Designing a minibinder against a RimI-like acetylase

A glutamate on a helix of the target lay among several side chains of the starting binder, with an arginine one turn away and an exposed strand edge nearby. The target was a ribosomal protein S18 acetylase RimI-like enzyme from Verrucomicrobiaceae, possibly a single domain of it, and the binder was a 92-residue miniprotein. All structures and binding effects described here were computed, and none was measured.

Target sequence: MECTIRQAKSEDAAGIAHLIKVLGYGLKADDVPARLEDYANDASRVFVAVHESGALVGFLSFHAIPLFHEPGALGRITAMAIDPEHERQGIGTALVGAAEEFARVCDCLRVEVTSGDRREKDAHVFYAKLGYASDCRRFLKRLEKTPS

Starting binder sequence: MAKVTEEDVEEAKEEFEEQLKREEGEDVEAEIEIELIEDNVLEVTVEGEKAKARIDPDEPGSMEVSEGMSYLMIGLLATLSFRLAERLRRKR

In silico complex, binder last:
């Protein structure tokens, strides 16, 4: 099976929206272009995996965030999804590899990701094989949107 | 059209090799061969595994992958795709 890893383009919107449903979020295809614009800068990338059939079978979104207390940046994988019918074929590994090299281009000192609770065991095995360590707890606080 | 040179390839290879040593240890070595086979197309061999890298200044990080490709090869393809695409952009 052959696959191409590349930067996302606006025509990938429908495929990306489908994969975001795999994560359990309801982002619609019409909303994806705005999200891609948010990532259209020197410190951000959205990578897609395109199967040789032409189908979009994976994506990964990434930001590099400058660190205040150290020279360099923190790389953050903000989302990743793989088509369930194409899991365990190396697509996730390839997407992470592309993101890590982009992180090095951005002078990132480390790359981090947060996995969801429902798939925590599978994500831990996957990322551990790629050299990621689970080392801290996430603390979360919801902030209410300002009324318009 | 700007073209990747053999010097560009050797520099990118050296950068990757230094990256490996920094991240995996000074004792780490990998057998890496990279050959320009067409304009902006490289054949890459890592520990006997072969792949191709197509360098496009408008698609940094673009790479073709196959099932079972090693993480070392993925890292090298990504390095080549990003670093050499940037060098082509600077030449334009």
């Amino acid at each position: 099976m052959e696959c191409t890893i590349r930067q996302a383009k606006s025509e990938d919107a429908a495929g990306i929206a489908h994969l975001i449903k795999v994560l359990g979020y309801g982002l619609k295809a019409d909303d994806v272009p705005a999200r891609l614009e948010d990532y259209a800068n020197d410190a951000s990338r959205v990578f897609v995996a395109v199967h040789e059939s032409g189908a979009l079978v994976g994506f990964l979104s990434f930001h590099a965030i400058p660190l205040f207390h150290e020279p360099g940046a923190l790389g953050r994988i903000t989302a990743m999804a793989i088509d369930p019918e194409h899991e365990r074929q190396g697509i996730g590994t390839a997407l992470v590899g592309a993101a890590e090299e982009f992180a090095r281009v951005c002078d990132c000192l480390r790359v981090e990701v947060t996995s969801g609770d429902r798939r925590e065991k599978d994500a831990h095995v996957f990322y551990a094989k790629l050299g990621y360590a689970s080392d801290c707890r996430r603390f979360l606080k919801r902030l209410e949107k300002t009324p318009s | 059209m700007a073209k990747v040179t053999e010097e560009d390839v050797e520099e990118a290879k050296e950068e990757f090799e230094e990256q490996l040593k920094r991240e995996e240890g000074e004792d780490v070595e990998a057998e890496i061969e990279i050959e320009l086979i067409e304009d902006n197309v490289l054949e890459v061999t890592v520990e006997g595994e072969k792949a191709k890298a197509r360098i496009d200044p408008d698609e940094p990080g673009s790479m073709e992958v196959s099932e079972g490709m090693s993480y070392l090869m993925i890292g090298l393809l990504a390095t080549l795709s990003f670093r050499l695409a940037e060098r082509l952009r600077r030449k334009r």

In the starting model, the binder's fourth strand paired with the target's N-terminal strand, while its second helix lay against the helical stretch from target Thr93 to Val105. That stretch held the glutamate and the arginine, Glu101 and Arg104. Each mutant was made from the best design so far, called the working design, and compared with it.

1. Versus the starting design, the mutant combining Glu59 to Lys and Arg83 to Lys was predicted to bind far worse. Binder Glu59, in a loop, had formed a salt bridge with target Lys9, and Arg83, on the second helix, had formed one with target Glu101. The mutant gave no reliable bound structure. Reversing the charge opposite Lys9 was a plausible liability, as was shortening the reach toward Glu101, but their effects could not be separated. Neither replacement was kept.

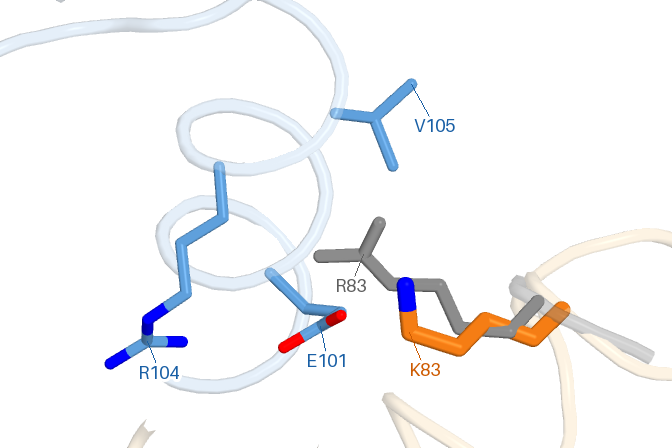
Binder Arg83 to Lys near target Glu101, Arg104 and Val105, with the old side chain in gray, the new one in orange and target residues in blue. The close-ups each come from a single predicted structure, whose polar contacts are dashed; only those that persist from model to model count as bonds in the text.

2. Modelled binding to the target was severely impaired by Ile74 to Phe. On the binder's second helix, Ile74 had rested against target Thr93 and Ala94. The mutant could not be placed on the target with confidence. Small target side chains let helices approach closely, so a rigid aromatic ring may have been too large for the gap. Ile74 stayed.

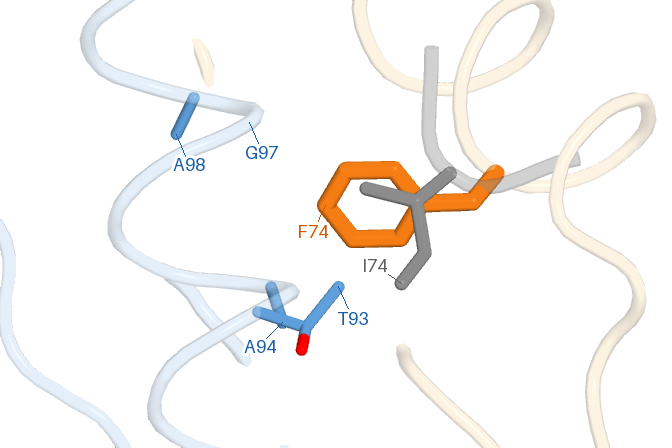
Binder Ile74 to Phe beside target Thr93, Ala94, Gly97 and Ala98.

3. With Gln19 to Glu and Ala78 to Ser, predicted affinity fell sharply. Gln19, on the binder's first helix, had leaned on target Arg104. Glutamate added a salt bridge to that arginine but also brought negative charge close to target Glu101. On the second helix, serine touched Glu101 as alanine had. Charge repulsion or a poorly accommodated hydroxyl could have outweighed the new bridge, and the pair was discarded.

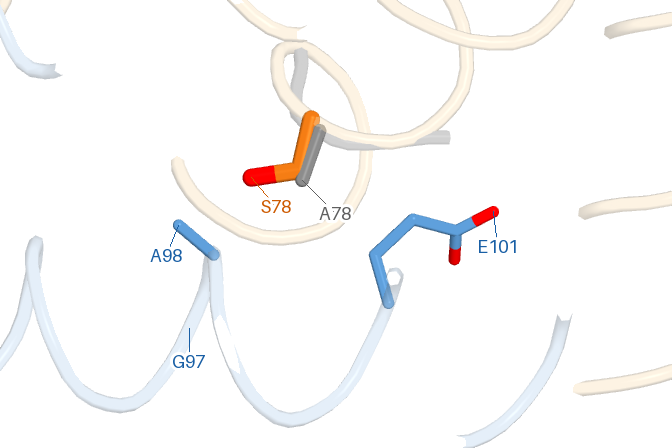
Binder Ala78 to Ser beside target Gly97, Ala98 and Glu101.

4. Compared with the starting design, the Met63 to Ile mutant was predicted to bind better. This residue of the binder's fourth strand kept its backbone hydrogen bonding and packing with target Ile5, though it no longer reached Ala98. Elsewhere, binder Pro60 gained a backbone hydrogen bond to target Arg45, and binder Ile74 settled against target Gly97. Isoleucine branches close to the backbone and favors strands, so it may have steadied the pairing and allowed a closer fit. This mutant became the working design.

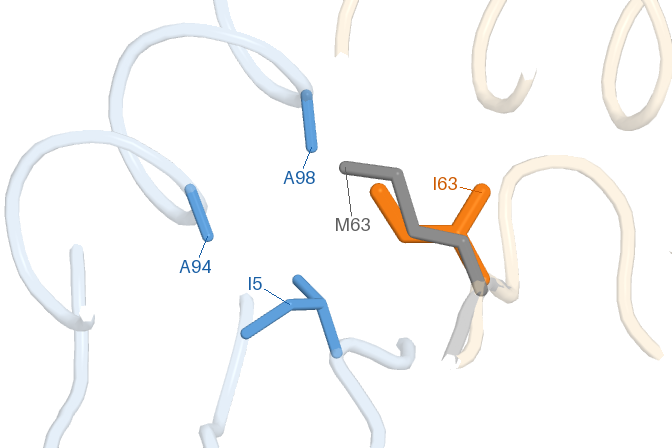
Binder Met63 to Ile near target Ile5, Ala94 and Ala98.

5. Computed binding was impaired by Glu23 to Tyr. Glu23, on the binder's first helix, had formed a salt bridge with target Arg104, whereas tyrosine only lay against it. Aromatic rings can pair well with arginine, but here the ring seemed a poor substitute for an opposite charge. The glutamate was retained.

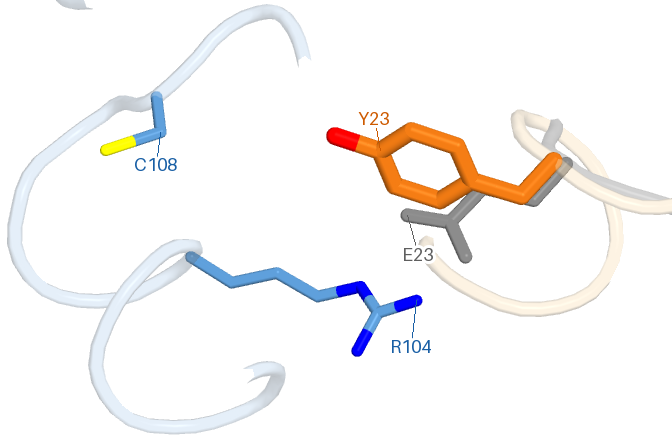
Binder Glu23 to Tyr with target Arg104 and Cys108.

6. When Tyr71 to Leu was combined with Phe82 to Tyr, the expected affinity dropped steeply. Both positions lay on the binder's second helix. Tyr71 had covered target Thr93, Gly97 and Leu130 and hydrogen-bonded to Glu100, while Phe82 had nestled among target Phe47, Glu101, Phe102 and Val105. No dependable complex emerged. One replacement removed a ring and its hydroxyl, and the other added a hydroxyl in largely nonpolar surroundings, so either could have been responsible. Both were dropped.

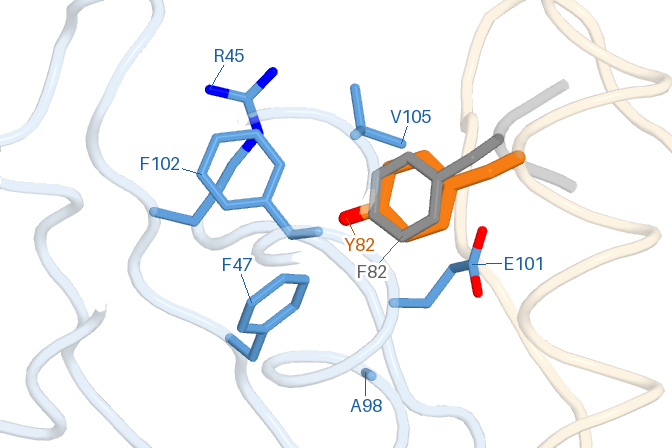
Binder Phe82 to Tyr among target Arg45, Phe47, Ala98, Glu101, Phe102 and Val105.

7. Versus the working design, the mutant with Glu23 to Asp and Ser62 to Lys was predicted to bind much worse. The shorter acid at binder position 23 still bridged to target Arg104. In the loop before the fourth strand, lysine kept the serine's contact with target Arg6 and also reached Thr4. These contacts did not explain the loss, although a strained bridge or a positive charge beside Arg6 might have contributed. The working design was unchanged.

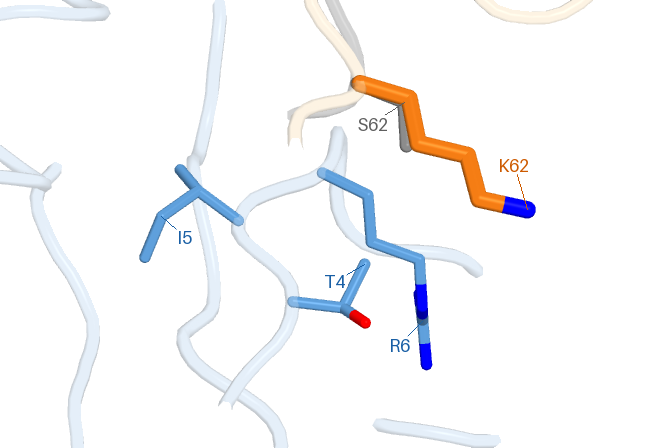
Binder Ser62 to Lys alongside target Thr4, Ile5 and Arg6.

8. Binding in the model was strongly impaired by Ile63 to Met together with Tyr71 to Met. Binder Met63 remained paired with target Ile5 and extended to Ala94 and Ala98. Binder Met71 touched only Leu130, giving up the tyrosine's packing on Thr93 and Gly97 and its hydrogen bond to Glu100. The backbone bond of binder Pro60 moved from target Arg45 to Gln7, while binder Ile74 lost touch with Gly97 and Phe82 with Val105. Undoing mutant 4 probably cost something, and losing the tyrosine may have added to it. Neither replacement went forward.

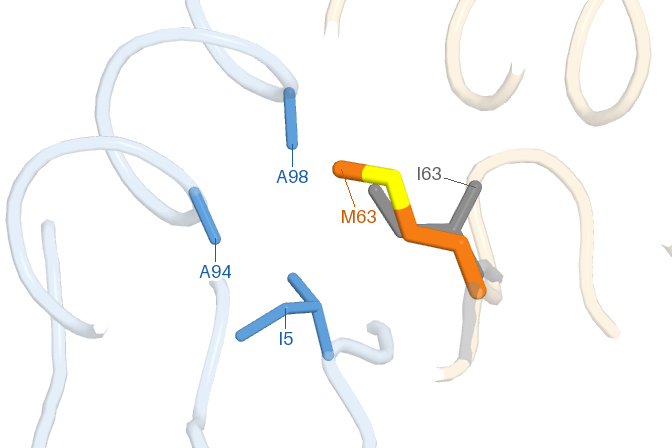
Binder Ile63 to Met near target Ile5, Ala94 and Ala98.

9. With Tyr71 to Leu alone, predicted affinity decreased greatly. The model offered no trustworthy binding arrangement. Leucine could supply neither a flat ring to lie over target Gly97, which has no side chain, nor a hydroxyl for Glu100, and methionine had lacked the same features. This replacement was enough to account for the result of mutant 6, leaving the effect of tyrosine at position 82 unknown. Tyr71 was kept.

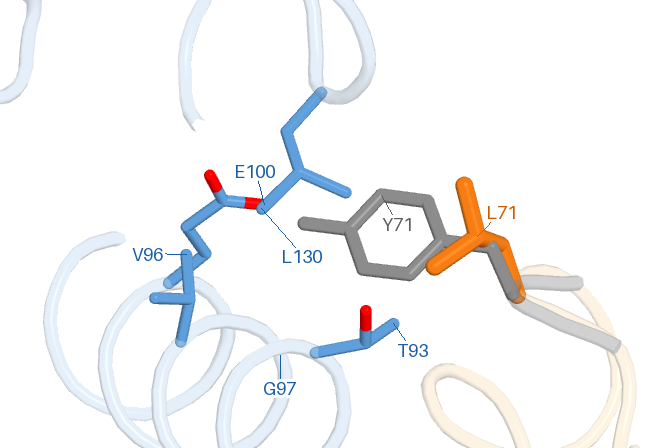
Binder Tyr71 to Leu with target Thr93, Val96, Gly97, Glu100 and Leu130.

10. Relative to the working design, the Phe82 to Ser mutant was predicted to bind far worse. Serine still touched target Glu101 but left Phe47, Phe102 and Val105 uncovered. Binder Val65 also lost its packing on target Cys3 and Ile5, and Pro60 again traded Arg45 for Gln7. New hydrogen bonds, from binder Gln19 to target Arg104 and from binder Ser62 to the backbone of target Ile5, apparently could not repay the loss of nonpolar packing. Phe82 remained.

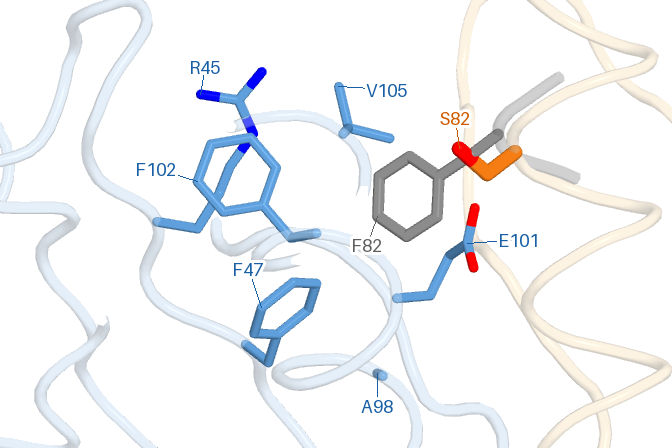
Binder Phe82 to Ser among target Arg45, Phe47, Ala98, Glu101, Phe102 and Val105.

11. Predicted binding was improved by Gln19 to Arg together with Glu64 to Gln. Binder Arg19 formed a salt bridge with target Glu101 and still lay against Arg104, despite their like charges. On the fourth strand, Glu64 had only grazed target Cys3 and Thr4, whereas glutamine hydrogen-bonded to Thr4. Position 19 now showed the reverse of the charge pattern in mutant 3, hinting that complementing Glu101 mattered more there than complementing Arg104. Neither replacement was tested alone, however, and both entered the working design.

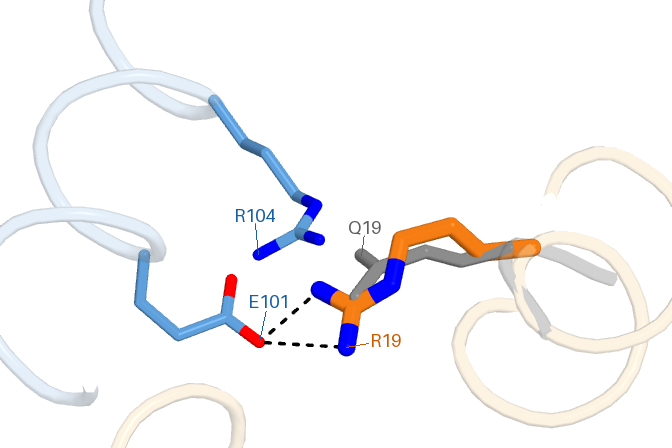
Binder Gln19 to Arg with target Glu101 and Arg104.

12. After Thr79 to His, the expected affinity increased. At this position on the binder's second helix, both side chains hydrogen-bonded to target Glu101 and packed against it. The larger imidazole may have met the carboxylate at a better distance or angle, but the contacts themselves did not reveal why it was favored. His79 was carried forward.

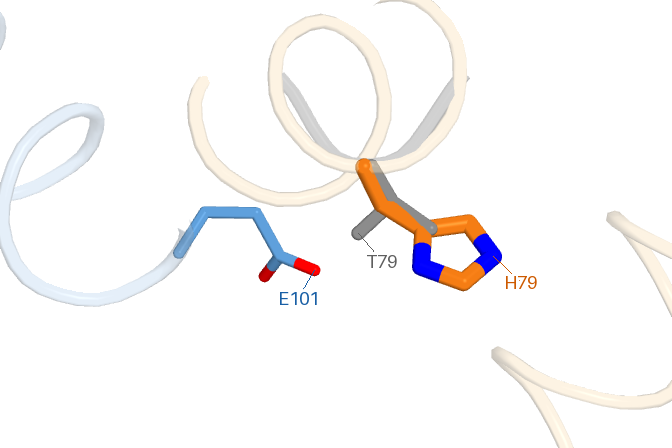
Binder Thr79 to His beside target Glu101.

13. Versus the working design, the mutant with Ile63 to Trp and Glu67 to Val was predicted to bind far worse. Tryptophan kept the binder's pairing with target Ile5 and added contact with Ala94. In the loop after the strand, valine kept the backbone bond to target Met1 but packed on that residue instead of Gln89. Binder Tyr71 lost its contacts with Gly97 and Glu100, and Pro60 its bond to Arg45. The bulky indole might have wedged the surfaces apart, though valine's share was unknown. Both were set aside.

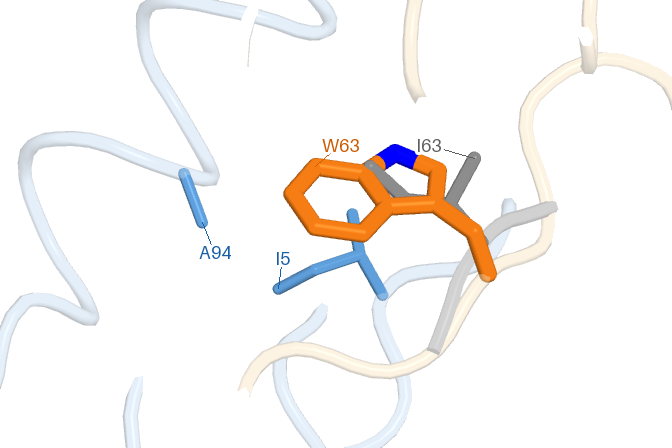
Binder Ile63 to Trp near target Ile5 and Ala94.

14. Modelled binding was impaired by Glu59 to Arg. The binder's loop lost its salt bridge with target Lys9, and arginine found no lasting partner. A positive side chain seemed ill suited to a region bearing target Lys9 and Arg6, which suggested that the similar reversal had contributed in mutant 1. Glu59 stayed.

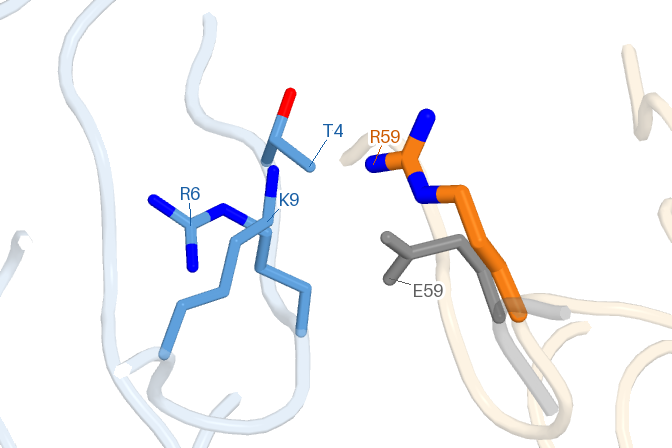
Binder Glu59 to Arg with target Thr4, Arg6 and Lys9.

15. With Phe82 to Arg, predicted affinity decreased. Arginine formed a salt bridge with target Glu101 and packed on it and Val105, but gave up the ring's contacts with Arg45, Phe47 and Phe102. The contacts of binder Pro60 with Arg45 and binder Ile74 with Gly97 also disappeared. Its long chain may have filled more of the space than serine had, yet the charge did not appear to make up for the ring. The replacement was not adopted.

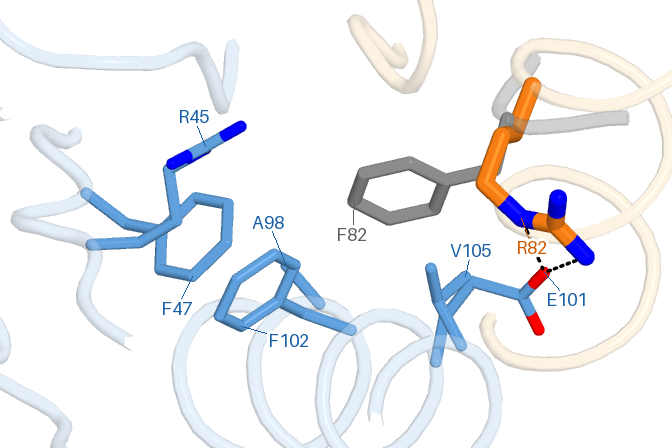
Binder Phe82 to Arg among target Arg45, Phe47, Ala98, Glu101, Phe102 and Val105.

16. The Gln64 to Val mutant was predicted to bind about as well as the working design. Valine gave up the hydrogen bond and packing with target Thr4 and touched Glu2 instead. The bond was therefore dispensable, perhaps because valine suits a strand. This hinted at a role for Arg19 in mutant 11, although removing the charge of Glu64 could also have helped. Gln64 was retained.

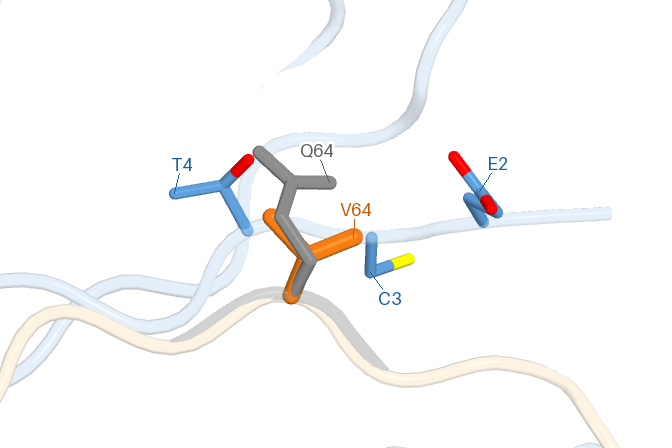
Binder Gln64 to Val opposite target Glu2, Cys3 and Thr4.

17. Computed binding was essentially preserved with Glu67 to Asp. The shorter binder side chain still touched target Gln89, and the backbone still hydrogen-bonded to Met1. Length seemed to matter little in this loop, and the working design kept its glutamate.

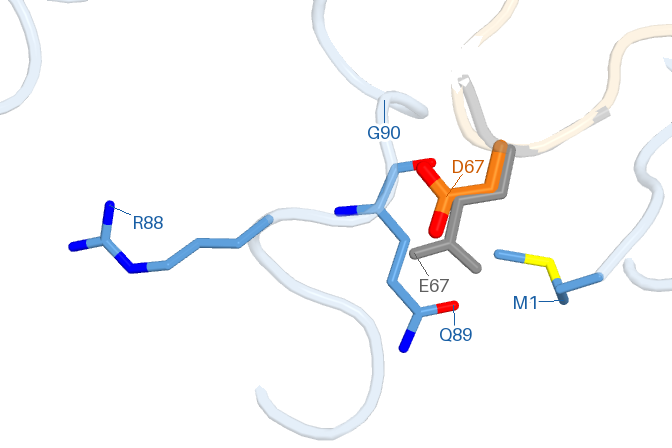
Binder Glu67 to Asp near target Met1, Arg88, Gln89 and Gly90.

18. With Glu67 to Arg, the expected affinity stayed about the same. Contact with target Gln89 was lost, but the backbone bond to Met1 survived. Tolerance of either charge suggested that this binder position contributed mainly through its main chain. Glu67 again stayed.

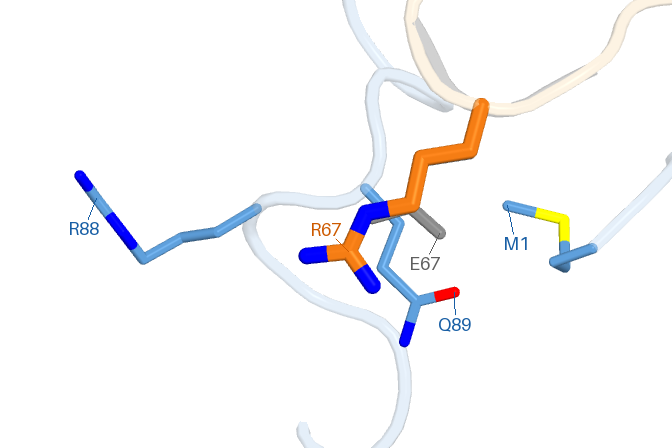
Binder Glu67 to Arg near target Met1, Arg88 and Gln89.

The best design overall was mutant 12, which carried Gln19 to Arg, Met63 to Ile, Glu64 to Gln and Thr79 to His. It was predicted to bind far better than the starting design, and its interface was modelled with confidence.

Final binder sequence: MAKVTEEDVEEAKEEFEERLKREEGEDVEAEIEIELIEDNVLEVTVEGEKAKARIDPDEPGSIQVSEGMSYLMIGLLAHLSFRLAERLRRKR

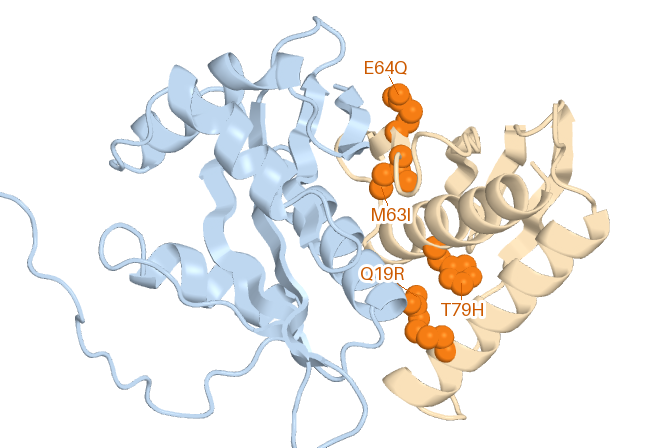
The final complex, with the target in pale blue, the binder in pale orange and side chains differing from the start as orange spheres.

The predictions favored a binder that paired its backbone with target Met1, Cys3 and Ile5 and fitted closely against the neighboring helix. Along the paired stretch, isoleucine was preferred to methionine at binder position 63, and Val65 supplied further nonpolar packing. Position 64 accepted glutamine or valine, and position 67 either charge. On the binder's second helix, the favored residues were Tyr71 across target Gly97 with its hydroxyl at Glu100, the compact Ile74 against Thr93 and Ala94, and Phe82 in the patch formed by Phe47, Phe102 and Val105.

Around this core, the models favored glutamates at binder positions 23 and 59, facing target Arg104 and Lys9. Target Glu101 was best served by His79 and probably Arg19. The predictions argued against removing the rings at 71 and 82, adding bulk at 74 and possibly 63, or giving up the acids at 23 and 59. New salt bridges and hydrogen bonds did not rescue predicted binding when they came at the cost of the nonpolar fit.